A surface that sets oily side chains among acidic and basic ones poses a double problem: a binder must cover the hydrophobic groups while leaving nearby charges with partners or water. Such a site lay around the last helix of PTS sugar transporter subunit IIB from Dielma fastidiosa, and the binder was an antibody Fv. All structures and binding effects here were computed estimates, still awaiting experimental confirmation.

Target sequence: MNILLCCSGGFSTSLVVSKMKEAAKQKGVDCRIWAVGEKDIDENLPKADIVMLAPQIAYRAGDFELRCRQADKKFVMIGQLDYGRCNGENILTQALEALS

Starting antibody: VH: QVQLVQSGGEVKKPGASVKVSCKASGYNLRHARMSWVRQAPGQGLEWMGWILAVIDKTKYAQKVQGRVSMTIDTHTSTANMELRSLRSDDTAVYYCAKLRSFPGSRNKKYKMVVWGQGTTVTVSS VL: DVVMTQSPLSLPVTLGQPASISCRSSQSLLYNYGYNDFSWFQQRPGQSPRRLIYKISNRASGVPDRFSGSGSGTDFTLKISRVEAEDVGVYYCMQEDLYTTTFGGGTKVEIK

Backbone model:
Amino acid sequence: MNILLCCSGGFSTSLVVSKMKEAAKQKGVDCRIWAVGEKDIDENLPKADIVMLAPQIAYRAGDFELRCRQADKKFVMIGQLDYGRCNGENILTQALEALS
Amino acid sequence: QVQLVQSGGEVKKPGASVKVSCKASGYNLRHARMSWVRQAPGQGLEWMGWILAVIDKTKYAQKVQGRVSMTIDTHTSTANMELRSLRSDDTAVYYCAKLRSFPGSRNKKYKMVVWGQGTTVTVSS
Amino acid sequence: DVVMTQSPLSLPVTLGQPASISCRSSQSLLYNYGYNDFSWFQQRPGQSPRRLIYKISNRASGVPDRFSGSGSGTDFTLKISRVEAEDVGVYYCMQEDLYTTTFGGGTKVEIK
């Protein structure tokens, strides 16, 4: 499973990704998790199974959802609470629920 | 290849319980939803619910909520559906089915939609 | 819950003639963050169902090109351009969101 986070480029995203990787290890899930800025989505979209949009750029949701649908990829919004608390387990669970 | 092979048919009395088993091969049962669908004689398909073992989550249709339990045994690659307090209108063919596929997935096994062969459950007095 | 209503319930068709099956949802199935999906299934006599069409208009692997799907919002159509004997059976529309799955009531296709 290839899980792509799209963010504004802030430092908190690397912590979210790290926490998601920890949760994936605990669940025994073999997945690839990485993050890009909003300008890099087109280059990374072919590699992804799901795009997860950070709440800080929620205004891009309509555009990115359309791009994901056209590319046959899943799209979800990350909740403000989970992202702000870096709750990697909940964010990973959201991805697994969508992809499974 | 992906296959779902179900347990044999059963005849039950009202008030009893039934457990239908579904053995999966060709993919990791833990990582994909297993859905259960039933079909009463001469009737259409009725969704009963699903289980996703990797996140320990189940969802049941309201009509069977409180009477149904769905479980996964990953060691034996077997899904189980138990329906309790059987009534005559529970007479049906019960299917396990892998209905979800990953959009854009490169793994062909997870793109497949697969149905079990069905298990006939007859509830009669 | 989303209700899927199919018409007709029974569709007698002459071999080689077109067939058209309608499905209407009680709510719009706009693709909202990737979870509402629409499919067509075929159940031949004595068999388990198989998927014909996914995401409204995409044929599943191994499905002949005489089958086509179309529609949007609340109204969806399955067409068979030229009915063959092997097309006898019951056809179901299905929608799914993240949590629930709903089938239409079915359309029985038979050769007259």
């Amino acid at each position: 499973m290839n899980i792509l986070l799209c963010c504004s480029g802030g430092f908190s995203t690397s912590l979210v990704v790290s926490k998601m990787k920890e949760a994936a290890k605990q669940k025994g899930v073999d997945c690839r998790i990485w993050a890009v800025g909003e300008k890099d989505i087109d280059e990374n979209l072919p590699k992804a199974d799901i795009v997860m949009l950070a709440p800080q750029i929620a205004y891009r949701a309509g555009d990115f959802e359309l791009r994901c649908r056209q590319a046959d990829k899943k799209f979800v919004m990350i909740g403000q609470l989970d992202y702000g608390r870096c709750n990697g387990e909940n964010i990973l669970t959201q991805a697994l629920e969508a992809l499974s | 290849q992906v296959q779902l092979v179900q347990s044999g048919g059963e005849v039950k009395k009202p008030g009893a319980s039934v457990k239908v088993s579904c053995k999966a091969s060709g993919y990791n049962l833990r990582h994909a939803r297993m859905s259960w669908v039933r079909q009463a004689p001469g009737q259409g398909l009725e969704w009963m619910g699903w289980i996703l073992a990797v996140i320990d989550k189940t969802k049941y249709a309201q009509k069977v909520q409180g009477r149904v339990s769905m479980t996964i045994d990953t060691h034996t690659s077997t899904a189980n559906m138990e329906l309790r307090s059987l009534r005559s209108d529970d007479t049906a063919v019960y299917y396990c089915a892998k209905l979800r596929s990953f959009p854009g997935s490169r793994n062909k096994k997870y793109k497949m939609v697969v149905w079990g062969q069905g298990t006939t459950v007859t509830v009669s007095s | 819950d989303v209700v899927m209503t199919q018409s007709p319930l029974s569709l007698p068709v002459t071999l080689g003639q077109p067939a058209s099956i309608s499905c209407r949802s009680s709510q719009s199935l706009l693709y909202n963050y990737g979870y509402n999906d629409f499919s067509w299934f075929q159940q031949r006599p004595g068999q388990s169902p198989r998927r014909l069409i996914y995401k409204i208009s995409n044929r599943a692997s191994g499905v002949p090109d005489r089958f086509s799907g179309s529609g949007s919002g609340t109204d969806f159509t399955l067409k068979i351009s030229r009915v063959e004997a092997e097309d006898v059976g019951v056809y179901y529309c299905m929608q799914e969101d993240l949590y629930t799955t709903t089938f239409g009531g079915g359309t029985k296709v038979e050769i007259k």

Residues were numbered sequentially along each chain, without an antibody numbering scheme. At the start, heavy-chain R33, L52, I55 and K57 met the target's final stretch, from T93 to the terminal S100. The third heavy-chain loop, CDR-H3, reached target M1, K74 and L99, while light-chain K55 formed a salt bridge with target D72. Each mutant was compared with the template, the best design up to that point.

## Mutant 1: the CDR-H3 loop

The heavy-chain double swap F102S/P103R ranked better and became the template. F102 had rested against target M1, L99 and S100, whereas serine only grazed the last two. P103 had simply packed against target K74. Arginine kept that contact, despite the like charge, and added a salt bridge and a hydrogen bond to the backbone at target D72.

Main-chain hydrogen bonds also appeared, from heavy-chain R103 to target L99 and from heavy-chain G104 to target M1. Replacing proline frees a backbone NH and loosens the loop, which may have helped, but neither swap was tested alone.

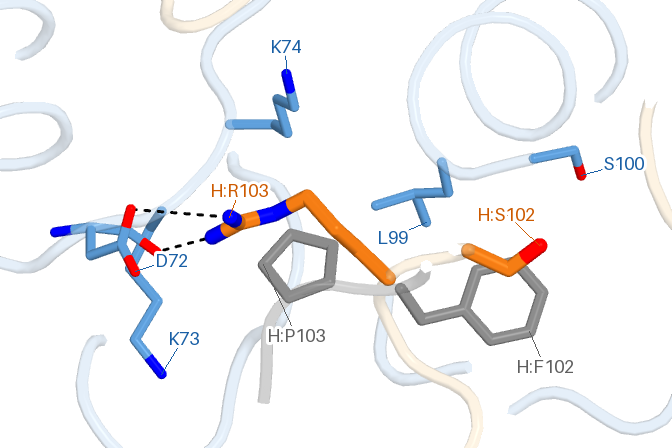
Heavy-chain F102S/P103R near target D72, K74, L99 and S100, with old side chains gray, new ones orange and target residues blue. The close-ups each come from a single predicted structure, whose polar contacts are dashed; the text counts only contacts that most of the models share.

## Mutant 2: heavy-chain 104

Heavy-chain G104L was computed to be favorable and was carried forward. Glycine had offered only its backbone hydrogen bond to target M1. Leucine gave that up and packed against target M1, L96, L99 and S100, a largely hydrophobic patch where the two ends of the chain met. Burying this surface probably outweighed the lost bond and some small rearrangements nearby.

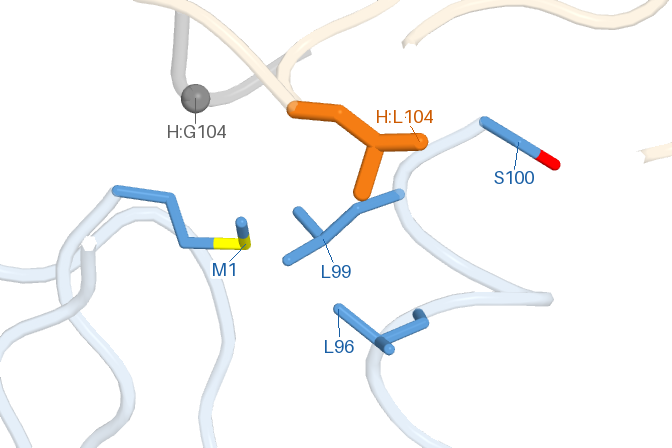
Heavy-chain G104L beside target M1, L96, L99 and S100.

## Mutant 3: four swaps across both chains

Heavy-chain I55R/R103I with light-chain Y35E/Y99N ranked far worse. No reliable pose emerged, so only the old contacts offered clues. Heavy-chain I55 had lain on target T93, L96 and E97, and R103 had paired with target D72. Light-chain Y35 and Y99 had covered target R69 and E97, respectively. Any of these could have mattered.

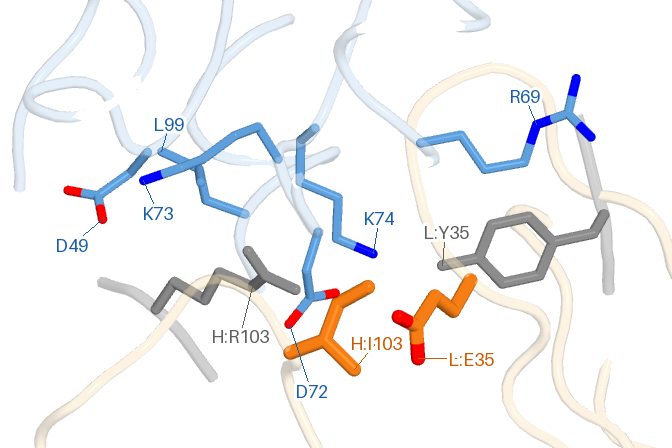
Heavy-chain R103I and light-chain Y35E, overlaid on the template's pose, with target R69, D72, K74 and L99.

## Mutant 4: two heavy-chain tyrosines

With heavy-chain W50Y/L104Y, the design ranked worse. Y50 hydrogen-bonded to target E97, which tryptophan had only brushed, and heavy-chain R106 gained a salt bridge to target D49. Y104 recovered the backbone bond to target M1, but packed on M1 and V29, leaving L96, L99 and S100. The new polar contacts may not have repaid that lost coverage, although the two swaps were not separated.

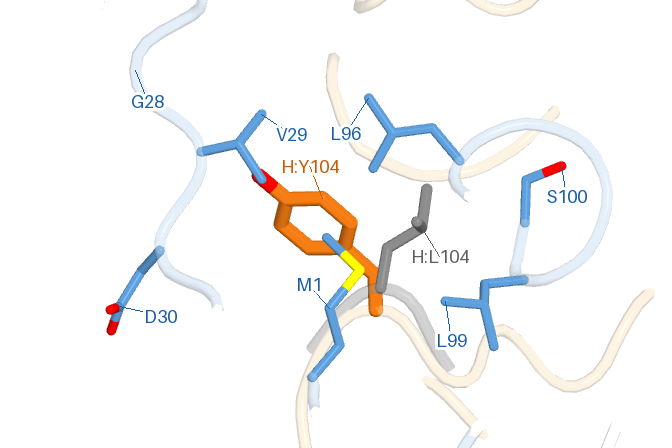
Heavy-chain L104Y with target M1, V29, L96, L99 and S100.

## Mutant 5: light-chain 34

Light-chain G34P was computed to be about neutral, and the template was kept. Neither glycine nor proline held a steady contact with the target here, and CDR-L1 apparently tolerated the stiffer residue. The salt bridge from heavy-chain R106 to target D49 appeared again, without evident benefit.

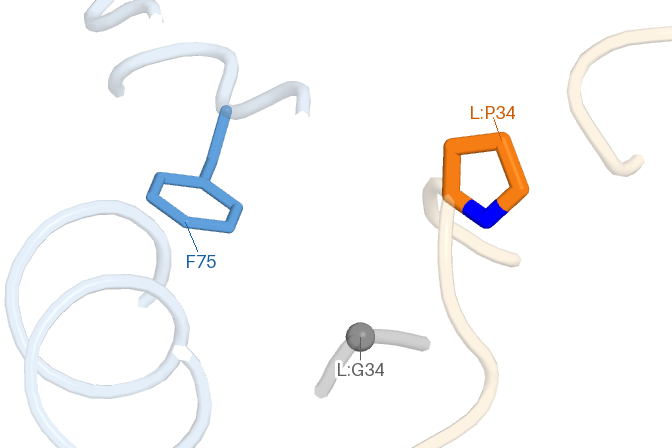
Light-chain G34P with target F75.

## Mutant 6: heavy-chain 55, 102 and 111, light-chain 99

Combining heavy-chain I55V/S102N/K111R with light-chain Y99D was computed to be strongly unfavorable. The shorter V55 still covered target T93 and L96 but no longer reached E97. Light-chain D99 also lost the tyrosine's contact with E97, and may have been repelled by that acid. Heavy-chain N102 packed on target S100, while position 111 stayed out of contact. Uncovering E97 from both sides was a plausible but unproven cause.

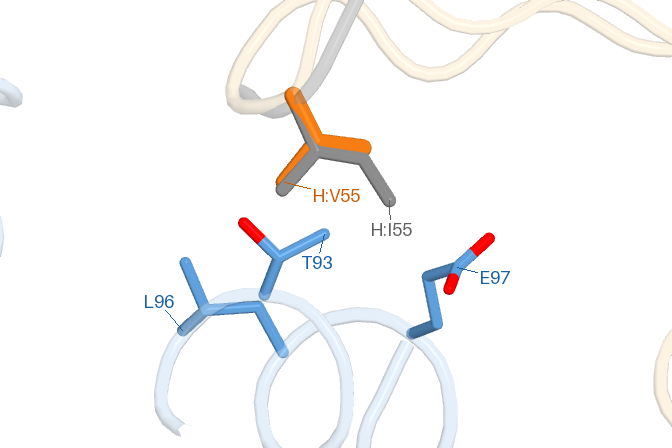
Heavy-chain I55V beside target T93, L96 and E97.

## Mutant 7: heavy-chain 100 and light-chain 30

Heavy-chain R100K with light-chain L30M left the ranking essentially unchanged and was not adopted. Lysine traded arginine's hydrogen bond to the backbone of target S100 for packing on that residue, and still held a positive charge near target K74. Light-chain M30, like leucine, only skimmed target R69. Both swaps largely preserved the chemistry, and the returning bridge from heavy-chain R106 to target D49 brought no net gain.

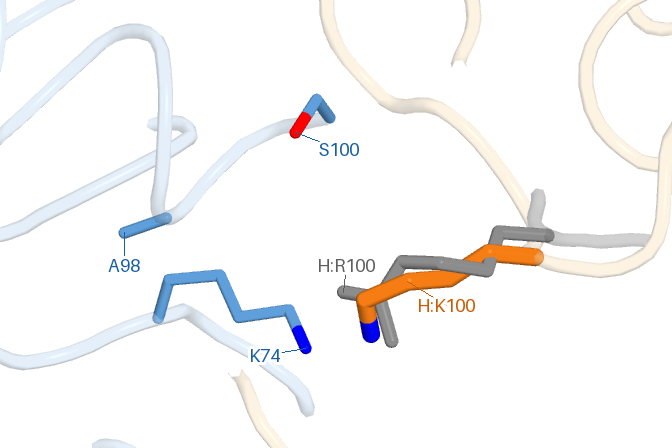
Heavy-chain R100K with target K74, A98 and S100.

## Mutant 8: light-chain 99

Light-chain Y99F ranked level with the template, which stayed in place. Without the hydroxyl, the ring's packing against target E97 faded to a light touch. Neither the hydroxyl nor that close contact seemed to contribute much.

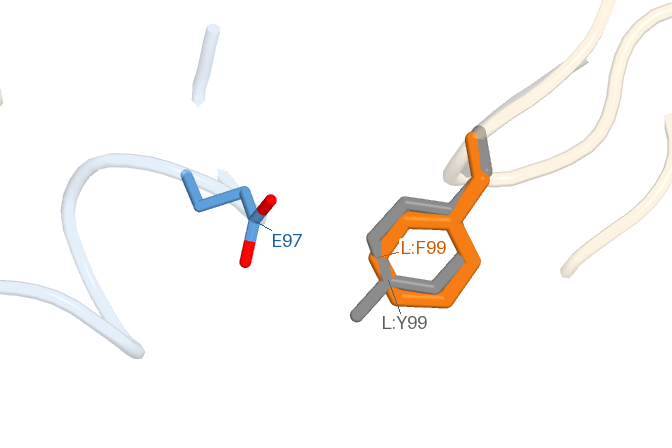
Light-chain Y99F beside target E97.

## Mutant 9: heavy-chain 33, 100 and 104, light-chain 31

The mutant bearing heavy-chain R33S/R100Y/L104T and light-chain Y31I ranked much worse. Its placement on the target was too uncertain to assign contacts. In the template, heavy-chain R33 had hydrogen-bonded to target S100 and the backbone of E97, R100 had bonded to the backbone of S100, and L104 had covered the hydrophobic patch. Light-chain Y31 had scarcely met target R69. Changing so many partners of the target's C-terminus together probably undermined the fit.

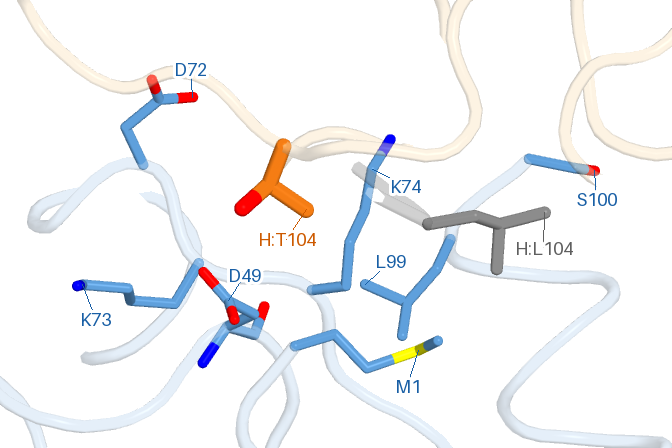
Heavy-chain L104T, overlaid on the template's pose, with target M1, L99 and S100.

## Mutant 10: light-chain 33

Light-chain Y33S made no appreciable computed difference and was set aside. The tyrosine had only grazed target G62 and E65, and serine still brushed E65. By this stage the ring lay at the rim of the interface, where it apparently buried little.

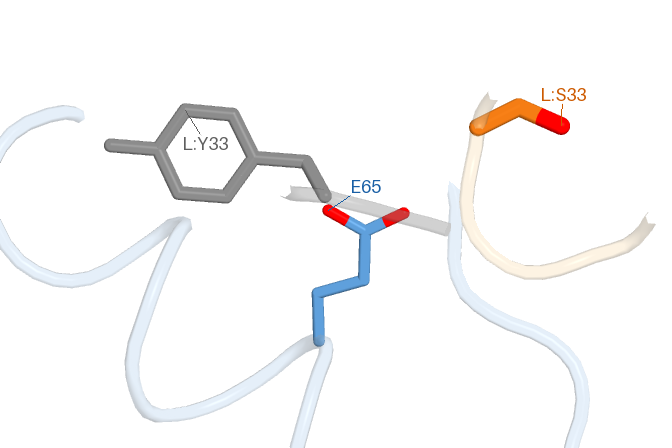
Light-chain Y33S near target E65.

## Mutant 11: CDR-H3 and CDR-L1

A large drop in rank followed heavy-chain R100P/R103Y with light-chain Y33W/Y35G. The complex could not be modelled with confidence. Gone were the arginine side chains that had bonded to target S100 and D72, along with the light-chain Y35 ring on target R69, while the marginal light-chain residue 33 grew bulkier. Proline might also have bent CDR-H3, but no single cause could be isolated.

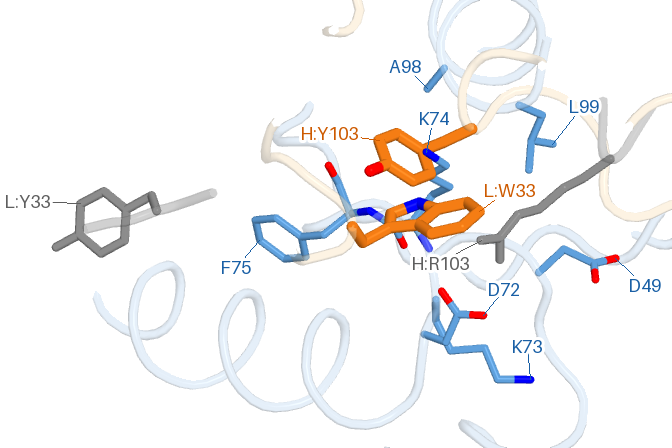
Heavy-chain R103Y and light-chain Y33W, overlaid on the template's pose, with target D72, K74, F75 and L99.

## Mutant 12: heavy-chain 31 and 107, light-chain 98 and 99

Heavy-chain H31L/N107D with light-chain L98M/Y99R ranked better, and all four swaps entered the template. Light-chain L98 had packed on target E97 and A98; the longer, flexible methionine lay on V76 and A98, a more hydrophobic pair. Light-chain R99 only grazed target E97, though its charge complemented the acid, and heavy-chain W50 now packed against E97. Neither heavy-chain swap involved a steady contact. Repacking around the target's last helix was a reasonable explanation, but the credit belonged to the set.

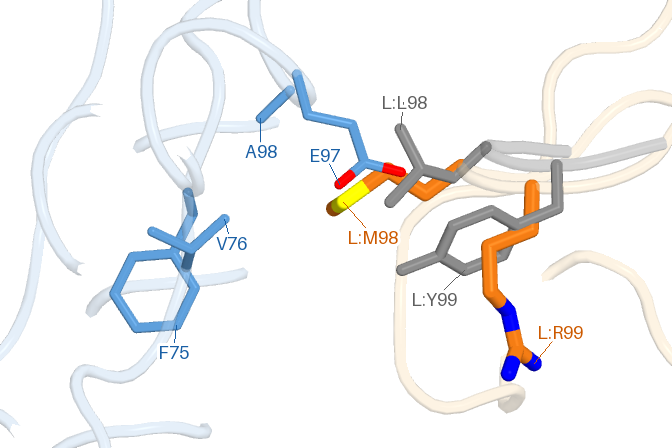
Light-chain L98M/Y99R with target F75, V76, E97 and A98.

## Mutant 13: heavy-chain 30

For heavy-chain R30M the ranking hardly moved, and arginine was retained. It had hydrogen-bonded to the backbone of target K27, whereas methionine found no lasting partner. That bond was evidently dispensable, perhaps because water could replace it at the edge of the site.

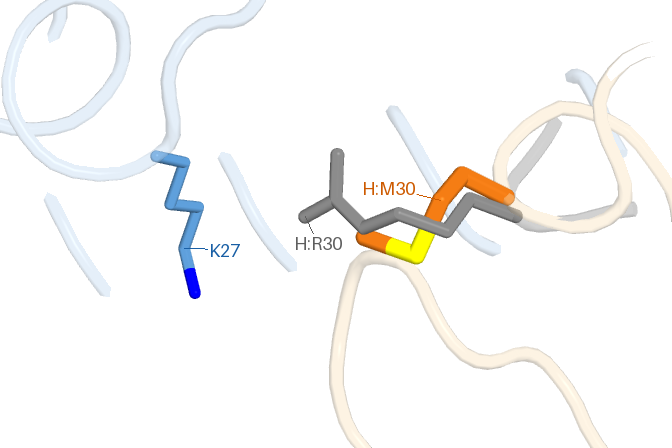
Heavy-chain R30M near target K27.

## Mutant 14: heavy-chain 55, 103, 104 and 111

Heavy-chain I55V/R103K/L104G/K111R was computed to be highly unfavorable. K103 kept the salt bridge to target D72 and the main-chain bond to L99, but lost the bond to the D72 backbone and the packing on L99. G104 made only glancing contacts, V55 again fell short of target E97, and heavy-chain W50 also left E97. Position 111 still made no contact. Since leucine had outranked glycine in mutant 2, exposing the hydrophobic patch probably explained part of the loss.

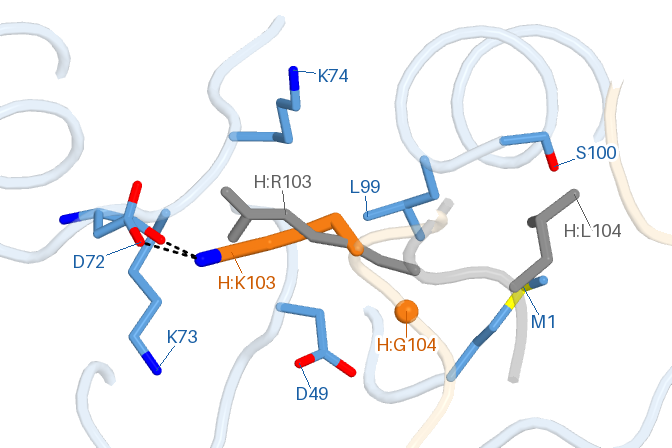
Heavy-chain R103K/L104G with target M1, D72, K74, L99 and S100.

## Mutant 15: heavy-chain 100 and 104

The heavy-chain pair R100N/L104F ranked worse. Asparagine removed the positive charge near target K74, but lost the hydrogen bond to the S100 backbone and hardly reached that residue. F104 covered the same target residues as leucine and added a backbone bond to M1. The contacts thus explained little: either the lost arginine or a poorer fit of the flat ring could have been responsible.

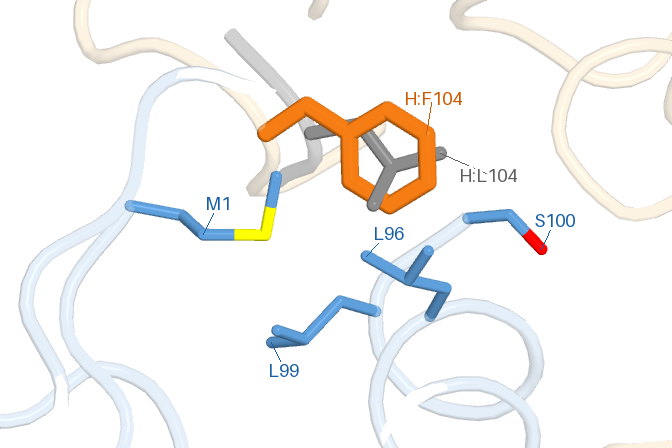
Heavy-chain L104F beside target M1, L96, L99 and S100.

## Mutant 16: all three heavy-chain loops

Heavy-chain R33H/L52N/I55W/R103I ranked far below the template. No dependable binding geometry was found. The swaps replaced the arginine bonded to target E97 and S100, the leucine on S100, the isoleucine along the last helix and the arginine paired with D72. With polar and packing contacts disturbed together, their separate costs remained unknown.

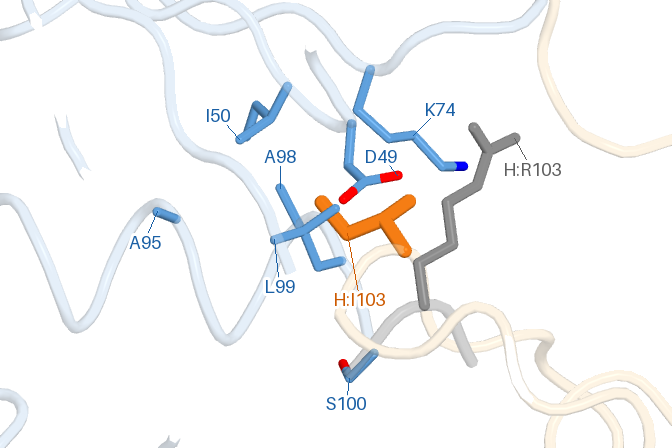
Heavy-chain R103I, overlaid on the template's pose, with target D49, K74, A98 and L99.

## What the predictions favored

The best design was mutant 12, which carried heavy-chain H31L/F102S/P103R/G104L/N107D and light-chain L98M/Y99R. It ranked far better than the start, and its interface was predicted with confidence.

Final antibody: VH: QVQLVQSGGEVKKPGASVKVSCKASGYNLRLARMSWVRQAPGQGLEWMGWILAVIDKTKYAQKVQGRVSMTIDTHTSTANMELRSLRSDDTAVYYCAKLRSSRLSRDKKYKMVVWGQGTTVTVSS VL: DVVMTQSPLSLPVTLGQPASISCRSSQSLLYNYGYNDFSWFQQRPGQSPRRLIYKISNRASGVPDRFSGSGSGTDFTLKISRVEAEDVGVYYCMQEDMRTTTFGGGTKVEIK

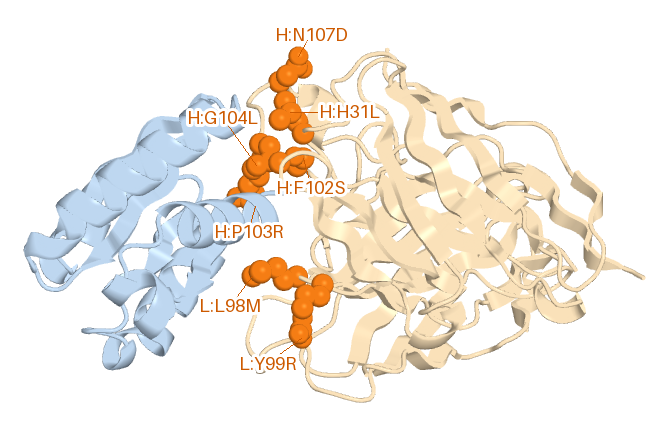
The final complex, with the target pale blue, the antibody pale orange and side chains that differ from the start as orange spheres.

The predictions favored a heavy-chain core gripping the target's C-terminal region. The clearest preference was for leucine at heavy-chain 104, against target M1, L96, L99 and S100. Arginine at heavy-chain 103 paired with target D72, arginines at 33 and 100 bonded to the end of the target chain, and isoleucine at 55 spanned T93, L96 and E97. Heavy-chain W50 and K57 gave target E97 cover and a countercharge, while light-chain M98 covered V76 and A98.

Light-chain 33 and 34 and heavy-chain 30 tolerated the swaps tried, and an extra salt bridge to target D49 brought no evident reward. The changes to avoid, judged mostly from combined swaps, were shrinking heavy-chain 104 or making it aromatic, removing the charge at heavy-chain 100 or 103, replacing heavy-chain R33 or I55, and placing an acid near target E97.